Engineer: The target is kinetochore protein SPC25 from Anaeramoeba flamelloides.

Target sequence: MNPQKQIEEIRNSILKSEQQFDNWVREENQKIENLKKEGMSLPKEGKKKIQQLKKQEEKLKTEKKSINKENKEIQQTKGEINKLSKTKTEKLKQNIELNENIQKQRTILQERKIVIQNKEQIQQLKEKELQETLDKYRTWLGLNFKRLNGNKLRIILTQIDPQDHSREFYFTVRIDRTSRYIVEECEPILQSLKELVDNLNKTNDFSLFVRTMRKKFKETC

Starting binder: MSKEELIKLFEELISGKINDKELIKDFIDFGDDDDSIVEDLLTLIFFYNFFKDKKDDEDEDDEEEYKNFIKRFEKAFEELKELENE

Backbone model:
Amino acid sequence: MNPQKQIEEIRNSILKSEQQFDNWVREENQKIENLKKEGMSLPKEGKKKIQQLKKQEEKLKTEKKSINKENKEIQQTKGEINKLSKTKTEKLKQNIELNENIQKQRTILQERKIVIQNKEQIQQLKEKELQETLDKYRTWLGLNFKRLNGNKLRIILTQIDPQDHSREFYFTVRIDRTSRYIVEECEPILQSLKELVDNLNKTNDFSLFVRTMRKKFKETC
Amino acid sequence: MSKEELIKLFEELISGKINDKELIKDFIDFGDDDDSIVEDLLTLIFFYNFFKDKKDDEDEDDEEEYKNFIKRFEKAFEELKELENE
Repeated sequence: MNPQKQIEEIRNSILKSEQQFDNWVREENQKIENLKKEGMSLPKEGKKKIQQLKKQEEKLKTEKKSINKENKEIQQTKGEINKLSKTKTEKLKQNIELNENIQKQRTILQERKIVIQNKEQIQQLKEKELQETLDKYRTWLGLNFKRLNGNKLRIILTQIDPQDHSREFYFTVRIDRTSRYIVEECEPILQSLKELVDNLNKTNDFSLFVRTMRKKFKETC
Repeated sequence: MSKEELIKLFEELISGKINDKELIKDFIDFGDDDDSIVEDLLTLIFFYNFFKDKKDDEDEDDEEEYKNFIKRFEKAFEELKELENE
């Protein structure tokens, strides 16, 4: 047995064992360091997730407030629409009633208009007939009269002058404050006028006076 | 002048109670009112008053004209009554 060769084999075995132990220690230390790094990073990731969830929760809370505000505005708008719809229905009903009343009034006015037109036509026919009658009496009596300003009445006599039947002979009469006949504006002038008026005021017979005046006017021809 | 007042004048005239002076005042006081039929009837009353006096002084030849006047007078009076009742 070579003693130097045994010593060297033992030395190499010891060195190899030391190297294996050193490698094992290094590897165990590295595993410990890796477990420490993994253990330190887990709470940091959890904090990031929690912070993200808090941001999402705040965003949802803001959106919920906005939706609630919009829902309140929608309910207010629906209330206004309902109020306007009721008002519209009320006004439409009132409009229909007013139109019916207007049509009733128009019918009544049209009927009254026809009645008034018929009465006016009948009155015009009566007035025309009366005017024709008056014209006959004016001609037959040779007598007409005219109201004048100052509360006077002019008596106009015709068919007196045999050469001109249309020649007008006239006088004007008024009644004074003492209820006496005042005769003025006599054409032609009559010398006996004063005497005739005095007799008129004694008798109060105006028809007799007019007939007497007609005779006196005829005498002037 | 109202139609009622005119009816009274006709009644007074027929009864012989008409006052010539009051008739003249009524005719003068009748203005330029819009009722021409009332004016025409008042004119007819005035002519009737003169015509009745002519009958008293006239001969019988005028009797037919008197009867015709009375008929027209009565017709005008009845027409006035009909208008008043409407």

Analyst: All structures and outcomes here are computed predictions, and none has been confirmed by experiment.

Engineer: What does the first step, D20E+K21D+E65D, do to the binder?

Analyst: Predicted affinity holds level, so the start remains the incumbent. In helix 2, Glu20 loses a backbone hydrogen bond with target Phe206, and Asp21 leaves target Ile175, Ser179 and Tyr181. In helix 4, the shorter Asp65 only grazes target Trp140. The binder shifts and its Lys25 takes over several of Lys21's contacts, which may compensate.

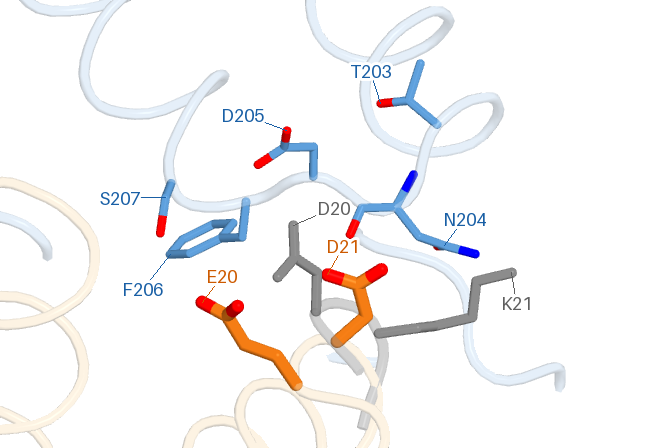
K21D and D20E near target Asn204, Phe206 and Ser207, with the old binder laid onto the new pose, old side chains gray, new ones orange and target residues blue. Only one of the repeated predictions is pictured each time, with dashes for its possible hydrogen bonds; the description keeps to bonds found in a majority of the models.

Engineer: What about K54N+R72D?

Analyst: Predicted affinity rises, making this the incumbent. In helix 4, Arg72 sits near the similarly charged target Lys136. Asp72 forms a salt bridge there and hydrogen-bonds to target Tyr137. Turning repulsion into attraction is the likely cause, since loop residue 54 hardly reaches the target in either form, but neither mutation is isolated.

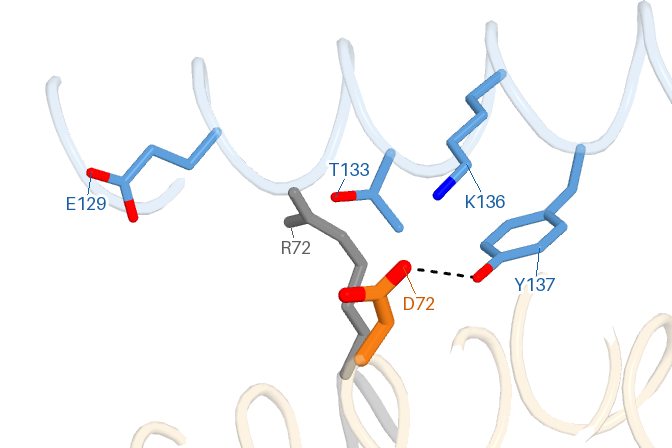
R72D with target Thr133, Lys136 and Tyr137.

Engineer: And F30R+E39R+D40Y?

Analyst: That is expected to be a weaker binder. In helix 3, Glu39's salt bridge to target Arg147 gives way to a like-charge pairing, while Arg30 in helix 2 loses Phe30's hold on that same arginine. Repulsion plausibly contributes. Tyr40 still lies against target Leu130 and Leu134 but lacks Asp40's hydrogen bond to target Gln131.

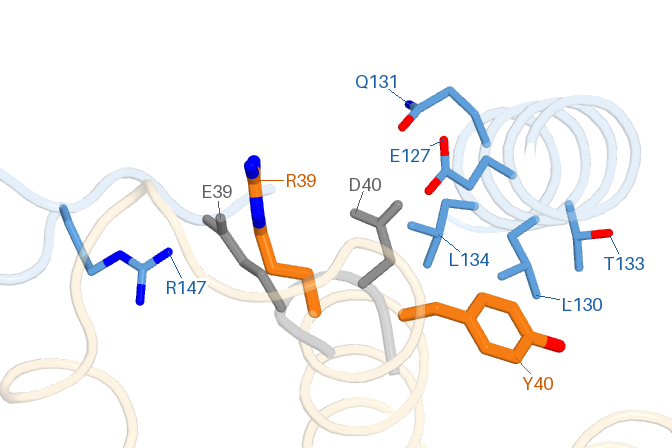
D40Y and E39R with target Leu130, Gln131, Leu134 and Arg147.

Engineer: How does F30T+D40L fare?

Analyst: Predicted affinity is about the same, and the incumbent stays. Thr30 loses the ring's packing but keeps the backbone hydrogen bond to target Arg147. Leu40 trades the bond to target Gln131 for contact with Glu127, and its nonpolar side chain may suit the neighbouring target leucines.

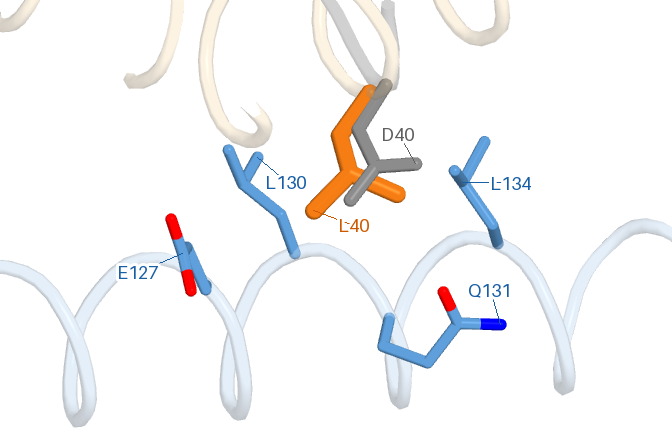
D40L with target Glu127, Leu130, Gln131 and Leu134.

Engineer: What happens with D20L+F30D+E65Y?

Analyst: Predicted affinity falls sharply. The binder cannot be placed reliably, so its new contacts are unknown. In the incumbent, Asp20 hydrogen-bonds to the target backbone at Phe206 and Ser207, which a leucine side chain cannot do. Phe30 meets target Arg147 and Glu65 meets target Trp140, so any of the three could matter.

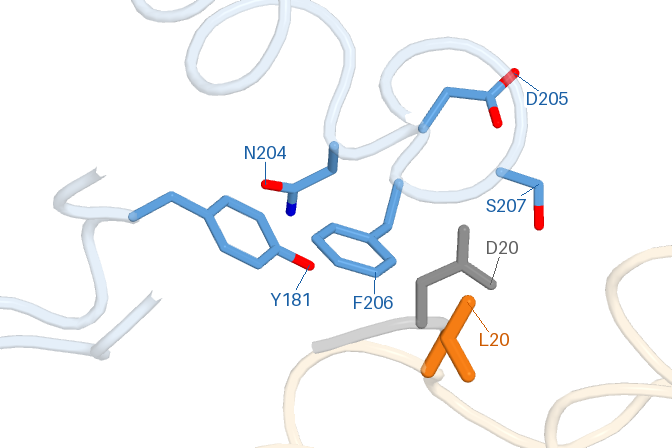
D20L with target Asp205, Phe206 and Ser207.

Engineer: And F27L+F46L?

Analyst: Little changes in predicted affinity, so neither is kept. In helix 2, Leu27 gives up the ring's contacts with target Phe145 and Leu153 and only brushes Arg147. In helix 3, Leu46 still meets target Phe145. Neither binder ring appears essential.

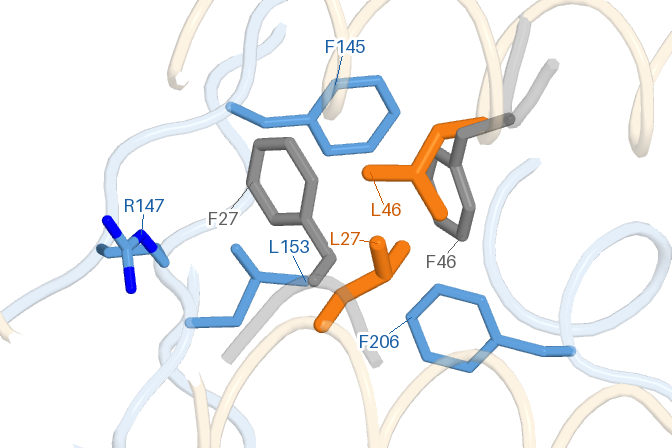
F46L and F27L with target Phe145, Arg147 and Leu153.

Engineer: What does F50L+D53Y give?

Analyst: It ties with the incumbent in predicted affinity and is set aside. Phe50 in helix 3 lies among target Leu141, Leu143, Ser207, Val210 and Arg211; the smaller leucine keeps Ser207 and adds Phe145. Loop residue 53 loses its hydrogen bond to target Ser207 but also sheds a negative charge near target Asp205, perhaps offsetting the losses.

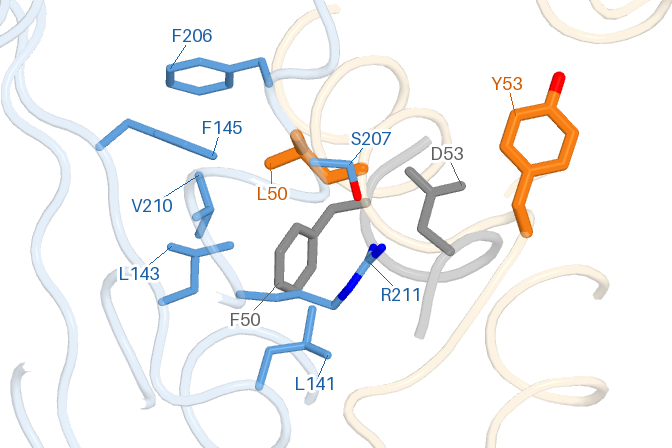
F50L and D53Y with target Leu143, Phe145, Ser207 and Val210.

Engineer: How about F30Y+F46M?

Analyst: Expected binding is essentially unchanged, and the incumbent stands. Tyr30 holds target Arg147 as phenylalanine does, and the flexible, nonpolar Met46 preserves contact with target Phe145.

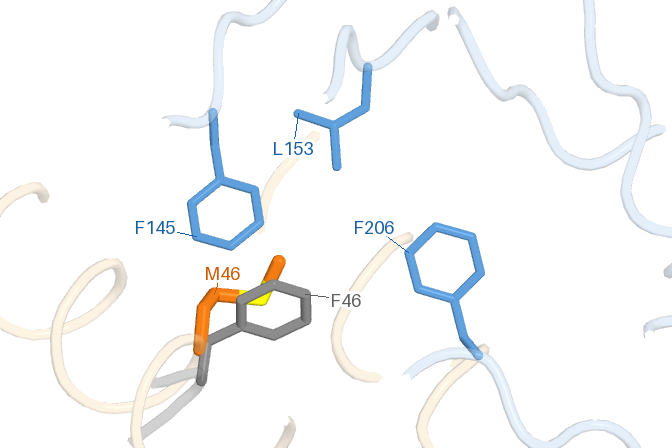
F46M with target Phe145, Leu153 and Phe206.

Engineer: The next step is G31D+F50W+F69V.

Analyst: Predicted affinity falls. In helix 2, Asp31 loses glycine's backbone hydrogen bond to target Arg147, though that bond also disappears in neutral steps. Trp50 keeps the same target partners, and Val69 in helix 4 stays against target Tyr137. The contacts leave this drop unexplained.

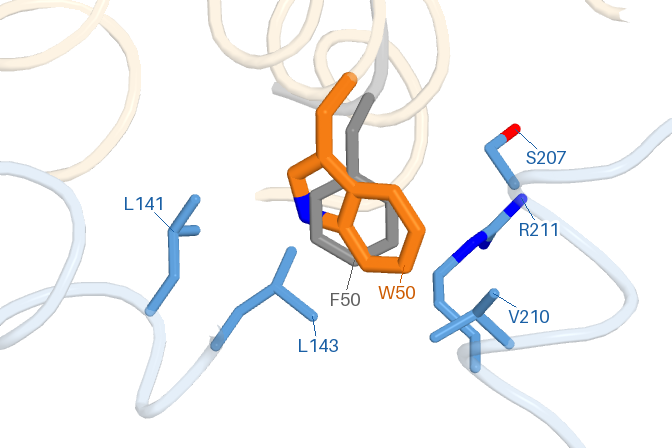
F50W with target Leu141, Leu143, Val210 and Arg211.

Engineer: And F50Y+F51L?

Analyst: This is expected to be a stronger binder and becomes the incumbent. Tyr50 retains the old ring's partners except target Leu141. Beside it in helix 3, Leu51 still covers target Trp140 and Leu141, and binder Asp62 gains a hydrogen bond to that tryptophan. The smaller leucine may make room, but the two mutations' effects cannot be separated.

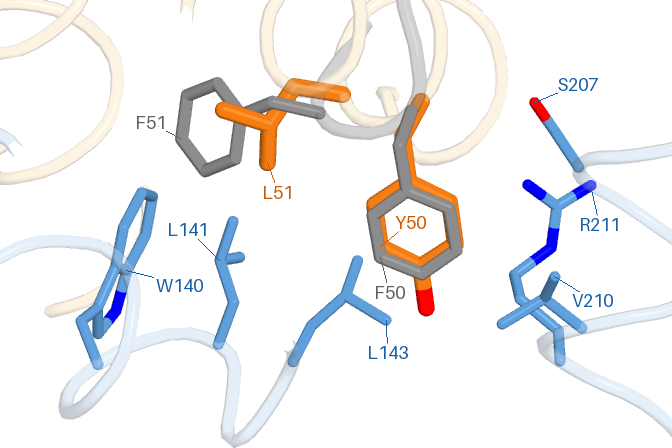
F50Y and F51L with target Trp140, Leu141, Ser207 and Arg211.

Engineer: What comes of D26L+D40N+F46M?

Analyst: Predicted affinity rises, and all three carry forward. Asn40 stays against target Leu130 and Leu134 and makes a hydrogen bond to Gln131 that Asp40 lacks in the preceding incumbent. A neutral amide may suit this partly nonpolar patch. Met46 keeps target Phe145 but loses Phe206, and residue 26 in helix 2 has no lasting target contact either way. Individual credit remains uncertain.

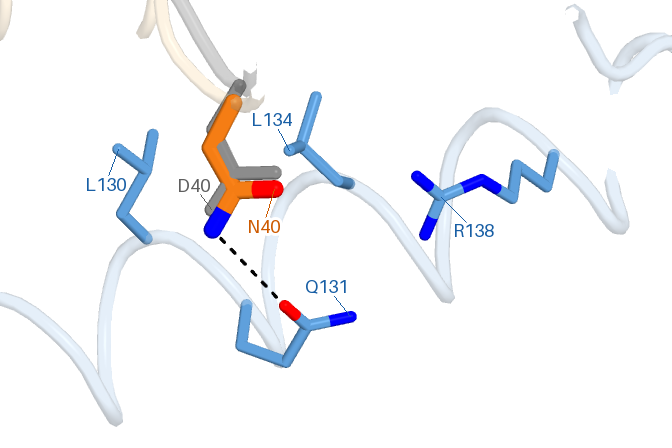
D40N with target Leu130, Gln131 and Leu134.

Engineer: What about F27Y+E79F?

Analyst: Predicted affinity is steady, so the incumbent remains. Tyr27 keeps target Phe145, Arg147 and Leu153. In helix 4, Phe79 removes a negative charge near target Glu129 and reaches Gln123, Lys126 and Glu127, yet this added contact brings no clear benefit.

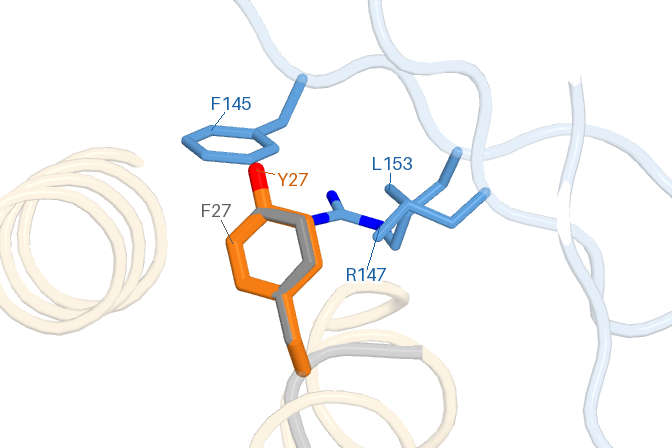
F27Y with target Phe145, Arg147 and Leu153.

Engineer: And K25P+E58M?

Analyst: There is no appreciable change in predicted affinity, and neither is adopted. Pro25 meets target Ile175 as lysine does, and loop residue 58 remains without a stable target partner. Binder Lys21 loses several contacts, possibly because proline disturbs helix 2.

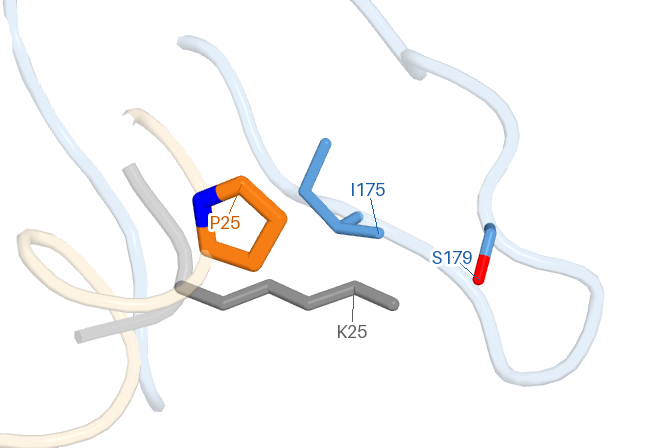
K25P with target Ile175 and Ser179.

Engineer: How does I28V+L51P fare?

Analyst: It is expected to be a much weaker binder. Pro51 loses target Trp140 and scarcely reaches Leu141, while the shorter Val28 in helix 2 keeps target Asn151 and Leu153 but loses Lys152. Proline lacks the backbone hydrogen that helices use for bonding, so it may also distort helix 3.

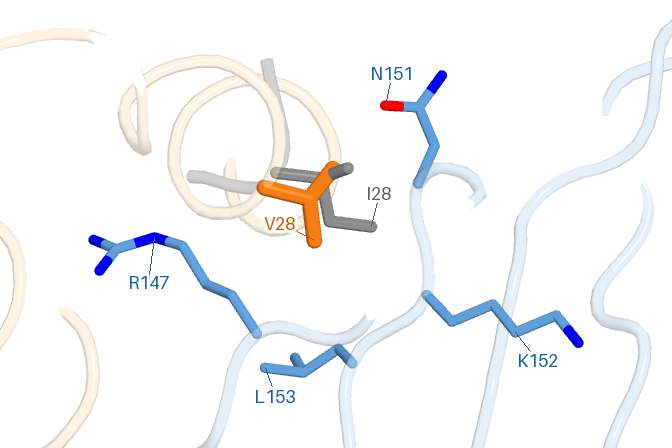
I28V with target Asn151, Lys152 and Leu153.

Engineer: What does L44A+I70L+E79F do?

Analyst: Predicted affinity falls. In helix 3, Ala44 loses most of leucine's contact with target Leu134. Residue 70 in helix 4 makes no persistent target contact, and Phe79 sits much as in its earlier neutral step, adding target Leu130. That suggests lost packing at binder position 44, without proving it.

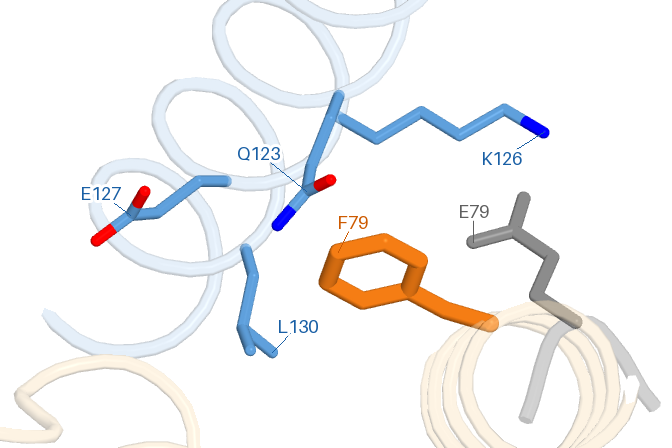
E79F with target Gln123, Lys126, Glu127 and Leu130.

Engineer: And D20N+L51K?

Analyst: A weaker binder is expected. Asn20 loses aspartate's hydrogen bonds to the target backbone at Phe206 and Ser207. Lys51 keeps target Trp140 but loses Leu141, bringing charge to a nonpolar patch. Either could contribute, although the Phe206 bond is also lost in the neutral first step.

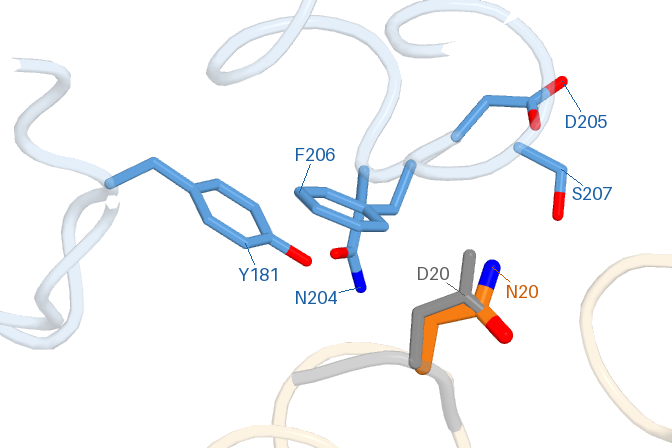
D20N with target Asp205, Phe206 and Ser207.

Engineer: Which design is best overall?

Analyst: The incumbent carrying D26L+D40N+F46M+F50Y+F51L+K54N+R72D. It is expected to be a far stronger binder than the start, and its interface is confidently predicted.

Final sequence: MSKEELIKLFEELISGKINDKELIKLFIDFGDDDDSIVENLLTLIMFYNYLKDNKDDEDEDDEEEYKNFIKDFEKAFEELKELENE

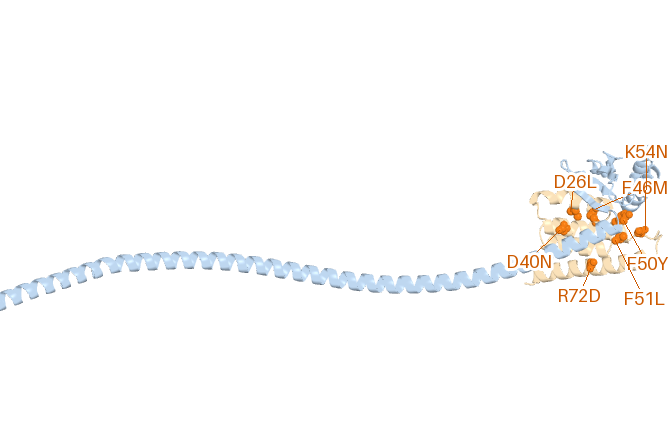
The final complex, with the target pale blue, the binder pale orange and side chains that differ from the start as orange spheres.

Engineer: What does this target want from a binder?

Analyst: The predictions favor a nonpolar face on helix 3: Leu44 against target Leu134, Leu51 against target Trp140 and Leu141, and Phe47, never varied, spanning the surface from target Leu134 to Phe145. Tyrosine at 50 and a neutral hydrogen-bonding residue at 40 accompany predicted gains, while 46 accepts phenylalanine, leucine or methionine. In helix 2, Asp20 bonds to the target backbone, and Ile24 and Ile28 add packing.

Around that face, the predictions favor complementary charge, most clearly Asp72 opposite target Lys136. They disfavor designs with arginines near target Arg147, alanine at binder position 44, proline or lysine at 51, or leucine or asparagine at 20, though each warning comes from mutations made in combination.